Designing a minibinder against a nucleoside 2-deoxyribosyltransferase

How does a small helical protein grip a surface built largely from loops, where aromatic rings and prolines lie among charged side chains? The nonpolar patches invite burial, but any charge covered along with them needs a partner to replace the water it loses. This is the problem posed by a site on the nucleoside 2-deoxyribosyltransferase of Coccomyxa viridis.

Target sequence: MQPHIYLAGPTCFLGNARELYDDLKARCLTLGMVALSPCDSCVTDDGSAADAQSIRSRNLDMIKQCDAVLADLRPFRGPSADCGTVYECGYASALNKPVIAYYVWQDITYRDKVLAGISQDGAAIENFGLFDNVMLAAGLDSTHETPEDAVQALATRFNTISVPQHE

Starting binder, 82 residues: MSEELKRLKELGKRSFKIVTEQYVEPGSYSEEMAQFGINLVFIRVLKNVKSKKIRKELEKFLKEGAKEVMKKYREVQAKAAQ

The predicted pose of the binder on its target:
Amino acid sequence: MQPHIYLAGPTCFLGNARELYDDLKARCLTLGMVALSPCDSCVTDDGSAADAQSIRSRNLDMIKQCDAVLADLRPFRGPSADCGTVYECGYASALNKPVIAYYVWQDITYRDKVLAGISQDGAAIENFGLFDNVMLAAGLDSTHETPEDAVQALATRFNTISVPQHE
Amino acid sequence: MSEELKRLKELGKRSFKIVTEQYVEPGSYSEEMAQFGINLVFIRVLKNVKSKKIRKELEKFLKEGAKEVMKKYREVQAKAAQ
Repeated sequence: MQPHIYLAGPTCFLGNARELYDDLKARCLTLGMVALSPCDSCVTDDGSAADAQSIRSRNLDMIKQCDAVLADLRPFRGPSADCGTVYECGYASALNKPVIAYYVWQDITYRDKVLAGISQDGAAIENFGLFDNVMLAAGLDSTHETPEDAVQALATRFNTISVPQHE
Repeated sequence: MSEELKRLKELGKRSFKIVTEQYVEPGSYSEEMAQFGINLVFIRVLKNVKSKKIRKELEKFLKEGAKEVMKKYREVQAKAAQ
């Protein structure tokens, strides 16, 4: 059975969400993996949008069913990644599932991003040399600058790019 | 052109392409977020540059790249408003 990959990120909030999901799903499929997005399970019996609890439960259940998480960790509404995405990364890590990230520049620290922003709150800024908060950045299996490289890393991890079909 | 300058110009080009993908192409971000992304490219390219001559040349190059990102931003915003 092909590995199932949960697509985490602020993607659903973006103006080009459909294009991004379609591209990621196609890239994964080309490399022998099945990508799942949060939108894949948004239909209810009454045809209405699910409430927040239902959305959360379905997304967490999708992560349980997946073999790995591919996470968009771009700065989103601030210097850090989207908080919902970070939560999903932590959930996957607790389940011992790989979390592979993209839109990460390891050479740009969290401190760099805070100081590049326009808001200063006077609080101390963590300075571990990591690209984001320690709870997120220190727990990832790998980080990549582009989604293309991250998808390739997943394919390598699952040995889906080998020919012929083995075992 | 020195090998350092050449490599850092390429880094800048690659980084501006990523910023365009992240903050311009969605069409939903503010100008401030596009500028935040541009600022990160400047930081990335310049943070370890010690030569004043190389730094000055990189700043000129990066300013031109930033103009191109903002030109694309305005084009995407104009199209999204239609």

The binder's first helix lies along the target's Arg74, Tyr103, Trp105 and Glu145. A loop passes target Leu14 and Asn16, and the second helix runs from target Pro75 to Asp107 and Asp112. Each design alters the incumbent, the best binder so far, and is compared with it. All structures and binding effects come from a computer model's assessment of the interface, and none is measured.

1. What does R14L do in the binder's first helix? Predicted affinity is essentially unchanged. Arg14 forms a salt bridge with the target's Glu145, whereas leucine makes no lasting contact. The bridge seems dispensable, perhaps because binder Arg44 also pairs with that glutamate. The incumbent stays.

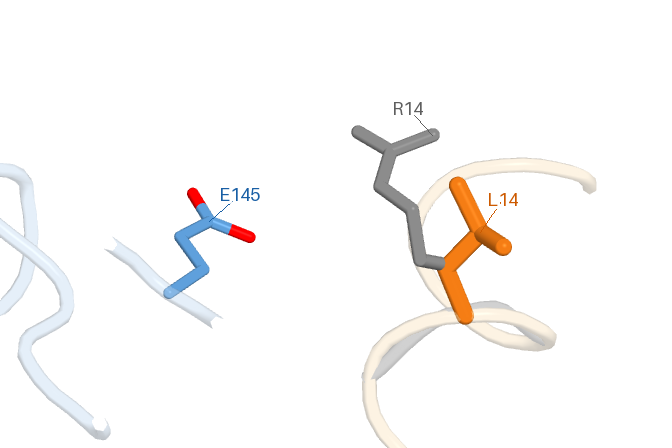
R14L beside target Glu145, with the old side chain in gray, the new one in orange and target residues in blue. In every panel, a dashed line is a polar contact in that particular model; a bond that most other predictions lack is treated as absent in the text.

2. How does F36W, a larger ring in the second helix, fare? It performs on a par with the incumbent in silico and is not kept. Phe36 rests against the target's Pro75, Ala116 and Gly117. Tryptophan keeps Pro75 and trades the others for Pro79 and Lys113, apparently an even exchange.

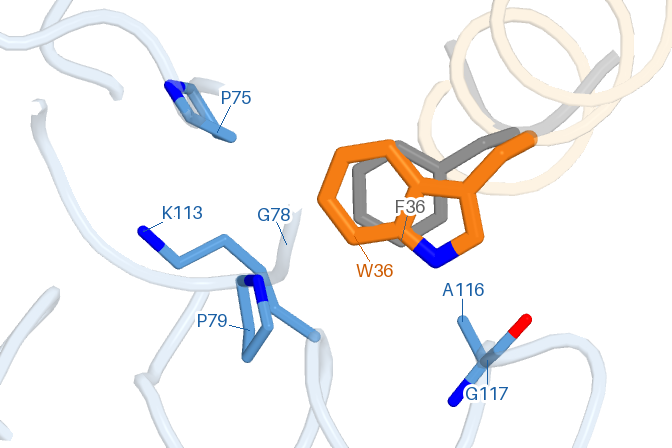
F36W among target Pro75, Gly78, Pro79, Lys113, Ala116 and Gly117.

3. What follows from R44S, further along that helix? The substitution is predicted to impair binding severely and is dropped. Arg44 lies against the target's Trp105, Asp107 and Ile108 and forms salt bridges with Asp107 and Glu145. With serine, the model cannot place the binder reliably. The likely reason is that serine has neither the reach nor the charge for these partners.

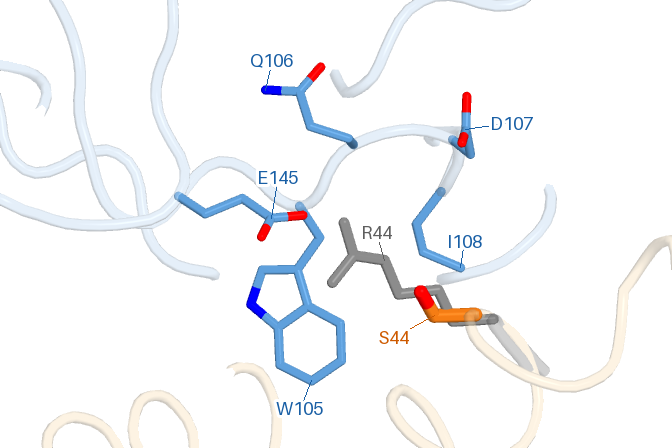
R44S with target Trp105, Gln106, Asp107, Ile108 and Glu145.

4. Does M33L, early in the second helix, make a difference? Predicted affinity is lower, so methionine stays. Neither side chain touches the target consistently, and the contacts leave this loss unexplained.

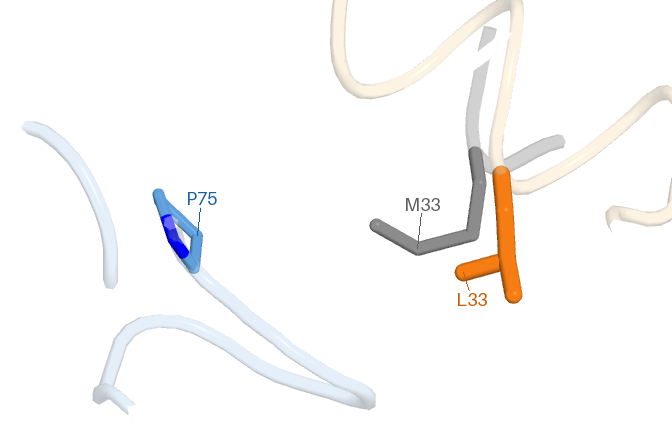
M33L near target Pro75.

5. What if the second helix takes a small polar residue through F36T? No appreciable change in affinity is expected. Threonine gives up the ring's contacts with target Pro75, Ala116 and Gly117. Elsewhere, binder Glu21 and Ser28 lose hydrogen bonds, while binder Pro26 gains a backbone bond to target Asn16 and binder Tyr23 meets target Arg74. These adjustments may offset the missing ring. Phe36 is retained.

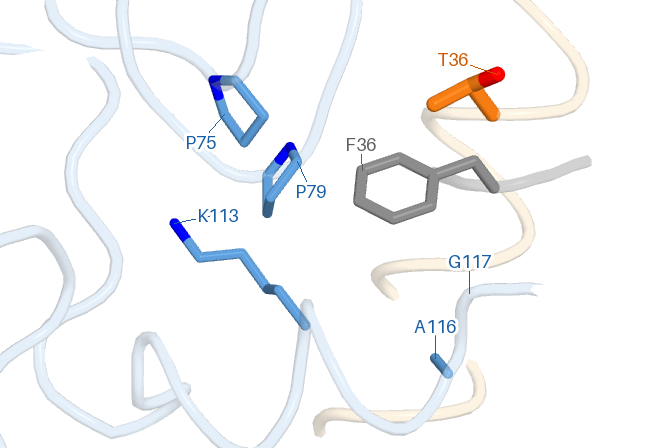
F36T with target Pro75, Pro79, Lys113, Ala116 and Gly117.

6. How does K47L affect the far end of the second helix? The design ties with the incumbent in silico and is set aside. Lys47 donates a hydrogen bond to the backbone of target Asp107 and forms a salt bridge with target Asp112. Leucine merely leans against Asp112, which suggests that those polar bonds bring little net benefit.

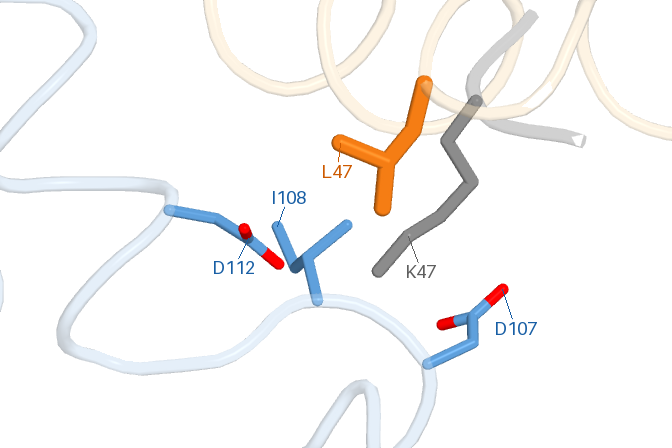
K47L with target Asp107, Ile108 and Asp112.

7. And K47R, at the same position? Predicted affinity holds level. Arginine reproduces both of lysine's polar interactions, as its similar reach and charge allow. Binder Leu40 also picks up target Trp105 and Ile108, to no evident advantage, so lysine remains.

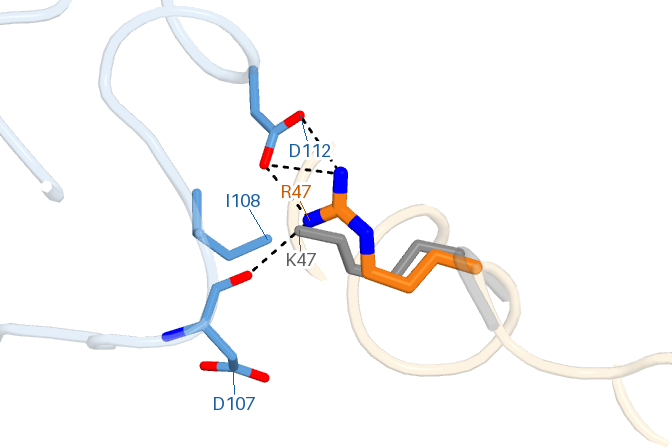
K47R with target Asp107, Ile108 and Asp112.

8. What comes of Q22M in the first helix? It is predicted to improve binding, and this design becomes the incumbent. Like glutamine, methionine nestles against the target's Arg74 and Tyr103, and the backbone hydrogen bond to Arg74 persists. Since the partners are the same, the gain plausibly comes from a nonpolar side chain suiting the tyrosine ring and the arginine's hydrocarbon stem better than an amide does.

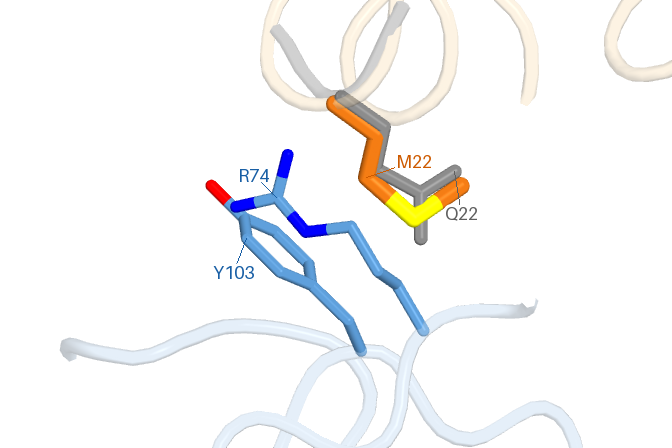
Q22M with target Arg74 and Tyr103.

9. How does the first helix respond to S15F/I18L? The pair underperforms in silico and is discarded. Ser15 touches target Trp105, and phenylalanine adds target Glu145. Ile18 spans the target's Tyr103, Trp105, Glu145 and Thr146, but leucine keeps only Trp105. Binder Arg44 also loses its contact with Trp105 and its bridge to Glu145. Crowding by the new ring is a possible cause, though this design cannot separate the substitutions.

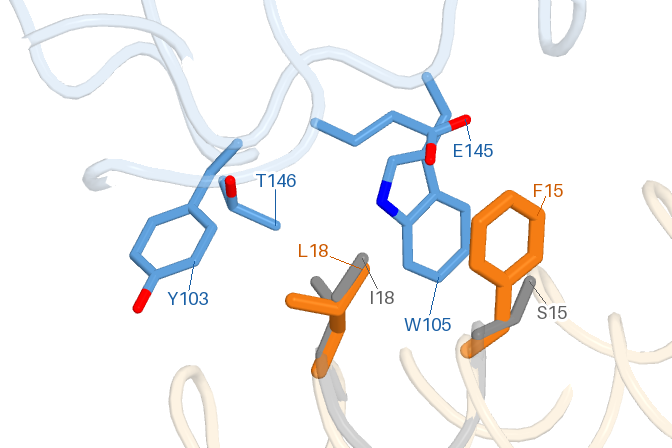
S15F/I18L with target Tyr103, Trp105, Glu145 and Thr146.

10. What does I18L do alone? It is expected to leave affinity much as it is, and is not adopted. Leucine releases target Glu145 and Thr146 but holds both Tyr103 and Trp105, so the aromatic contacts may be the ones that count. The previous loss therefore points to S15F, at least in combination with Leu18.

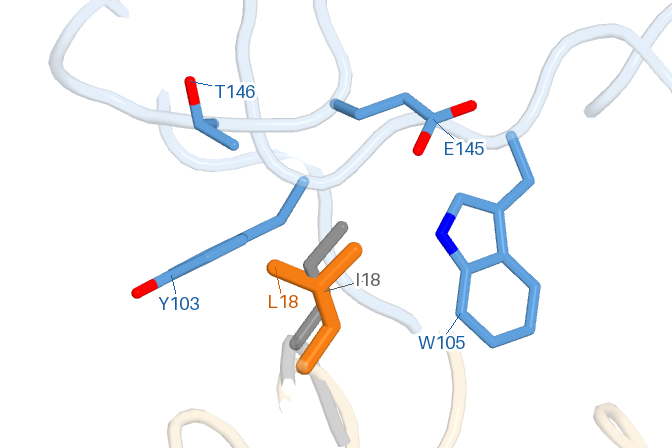
I18L with target Tyr103, Trp105, Glu145 and Thr146.

11. Does E25L, in the binder's loop, shift the balance? The model predicts neither a boost nor a drop in binding. Glutamate and leucine both only graze target Asn16, leaving little surface to bury. A new bond between the backbones of binder Pro26 and target Gly15 brings no clear benefit, and Glu25 stays.

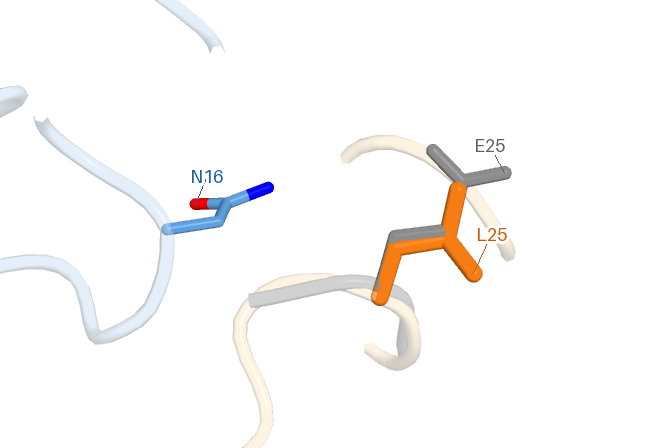
E25L beside target Asn16.

12. How does R44N play out in the second helix? It is predicted to diminish binding and is rejected. Asparagine still touches the target's Trp105 and Ile108, but the salt bridges to Asp107 and Glu145 disappear. Together with the serine result, this suggests that nonpolar contact helps here but cannot replace a long, positive side chain.

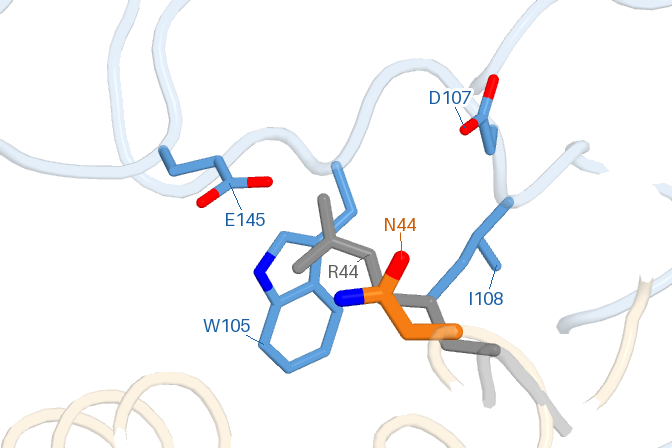
R44N with target Trp105, Asp107, Ile108 and Glu145.

13. What happens with E21R/S28G, in the first helix and the loop? The design outperforms the incumbent in silico and replaces it. Glu21 hydrogen-bonds to target Tyr103 but sits near the similarly charged target Glu148. Arginine instead forms a salt bridge with Glu148 and rests on target Pro147, although it also approaches the positive target Arg27. Gly28 forfeits serine's bond to the backbone of target Gly15 and only brushes target Leu14, while binder Pro26 and Tyr29 gain hydrogen bonds to target Asn16 and Arg74, respectively. Better charge matching, a more pliable loop, or both could be responsible.

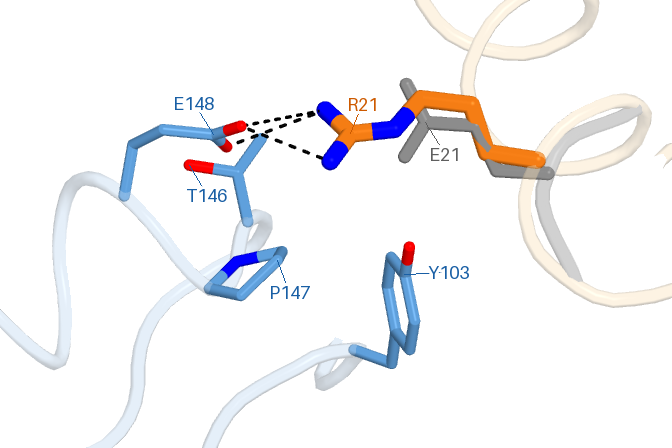
E21R with target Tyr103, Thr146, Pro147 and Glu148.

14. What about V76K, in the binder's third helix? It is expected to enhance affinity and is carried forward. Neither valine nor lysine engages the target, so direct contacts do not explain the gain. Binder Met33 now meets target Pro75 and Arg77, and binder Phe36 reaches target Pro79, hinting at an indirect change in how the binder sits.

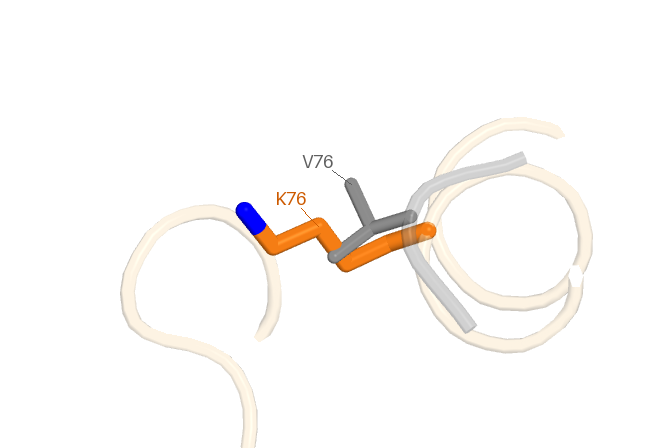
V76K, with no target residue near enough to be drawn.

15. How does the second helix take K47F? Predicted affinity is far lower, and lysine stays. Phenylalanine cannot make lysine's bonds to target Asp107 and Asp112, and no dependable bound arrangement emerges. Leucine lacked those bonds too and was tolerated in an earlier incumbent, so the rigid, bulky ring is the likelier problem.

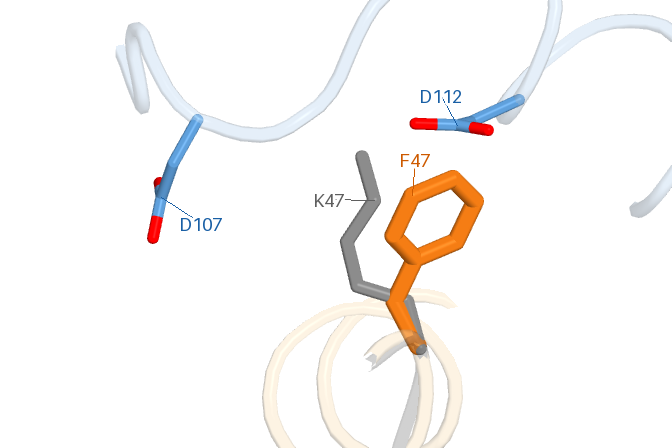
K47F overlaid on the incumbent's pose, with target Asp107 and Asp112.

16. Where does R21E/M33Q, spanning the first two helices, lead? The design draws level with the incumbent in silico and is not kept. Glu21 loses arginine's hold on target Pro147 and Glu148 and again faces a negative charge. Gln33 swaps methionine's contacts with target Pro75 and Arg77 for a hydrogen bond to the Arg77 backbone. The effects may cancel or both be small, so Arg21 cannot be assumed to explain the earlier gain.

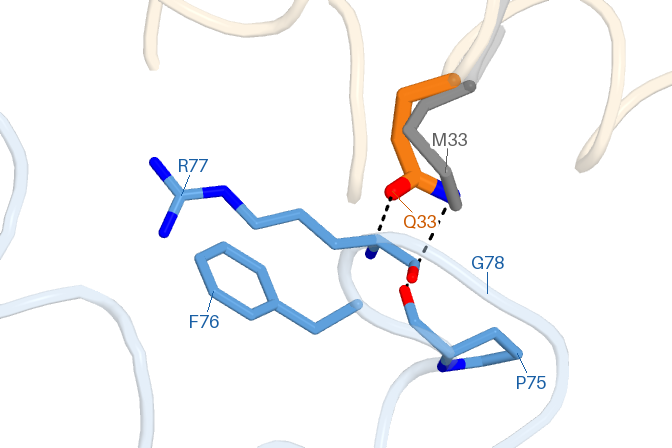
M33Q with target Pro75, Phe76, Arg77 and Gly78.

17. What results from Y23E/F36N, also in the first two helices? The pair is expected to reduce affinity sharply and is dropped. Glu23 gains a salt bridge with target Arg74 but loses tyrosine's hydrogen bond to the backbone of target Pro75. Asn36 abandons the ring's contacts with target Pro75, Pro79, Lys113 and Gly117, and binder Met33 also leaves Pro75. Since threonine was tolerated at position 36, suspicion falls on Y23E or on losing both rings together, but neither substitution is tested alone.

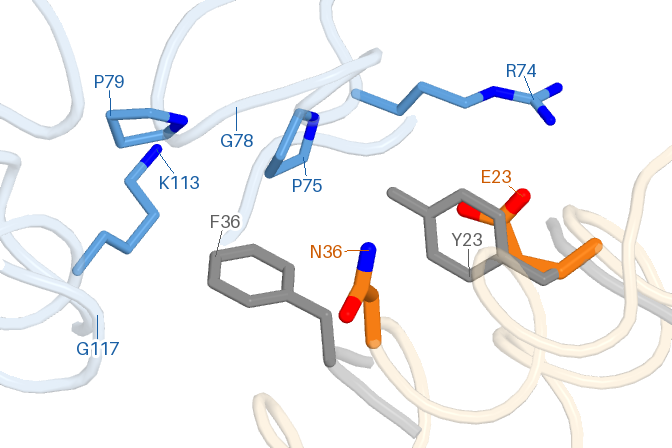
Y23E/F36N with target Arg74, Pro75, Gly78, Pro79, Lys113 and Gly117.

The best design overall carries E21R/Q22M/S28G/V76K. It far outperforms the starting binder in silico, and its interface is modelled with confidence.

Final binder: MSEELKRLKELGKRSFKIVTRMYVEPGGYSEEMAQFGINLVFIRVLKNVKSKKIRKELEKFLKEGAKEVMKKYREKQAKAAQ

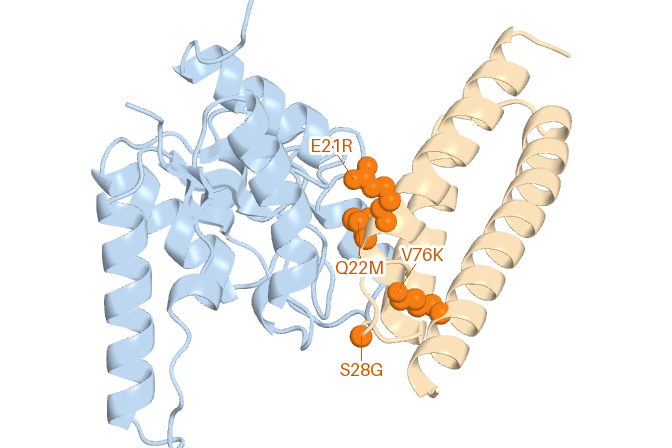
The final complex, with the target in pale blue, the binder in pale orange and the substituted side chains as orange spheres.

What, then, does this target want? Above all, the predictions favor arginine at binder position 44, lying across the target's Trp105 and Ile108 and pairing with Asp107 and Glu145. They also favor methionine at binder position 22 against target Arg74 and Tyr103, isoleucine or leucine at 18 against target Tyr103 and Trp105, and probably a small residue at 15. Arg21 with Gly28 is favored as a pair, and the binder's Lys76 appears to help indirectly. Binder positions 14, 25 and 36 look more permissive, and 47 accepts lysine, arginine or leucine.

The predictions argue against short, neutral side chains at binder position 44, phenylalanine at 47, leucine at 33, and replacing both Tyr23 and Phe36 with smaller polar residues near target Pro75. They favor a binder that keeps the target's aromatic and proline surfaces covered and reaches its acidic pair beside Trp105 with a long, positive side chain.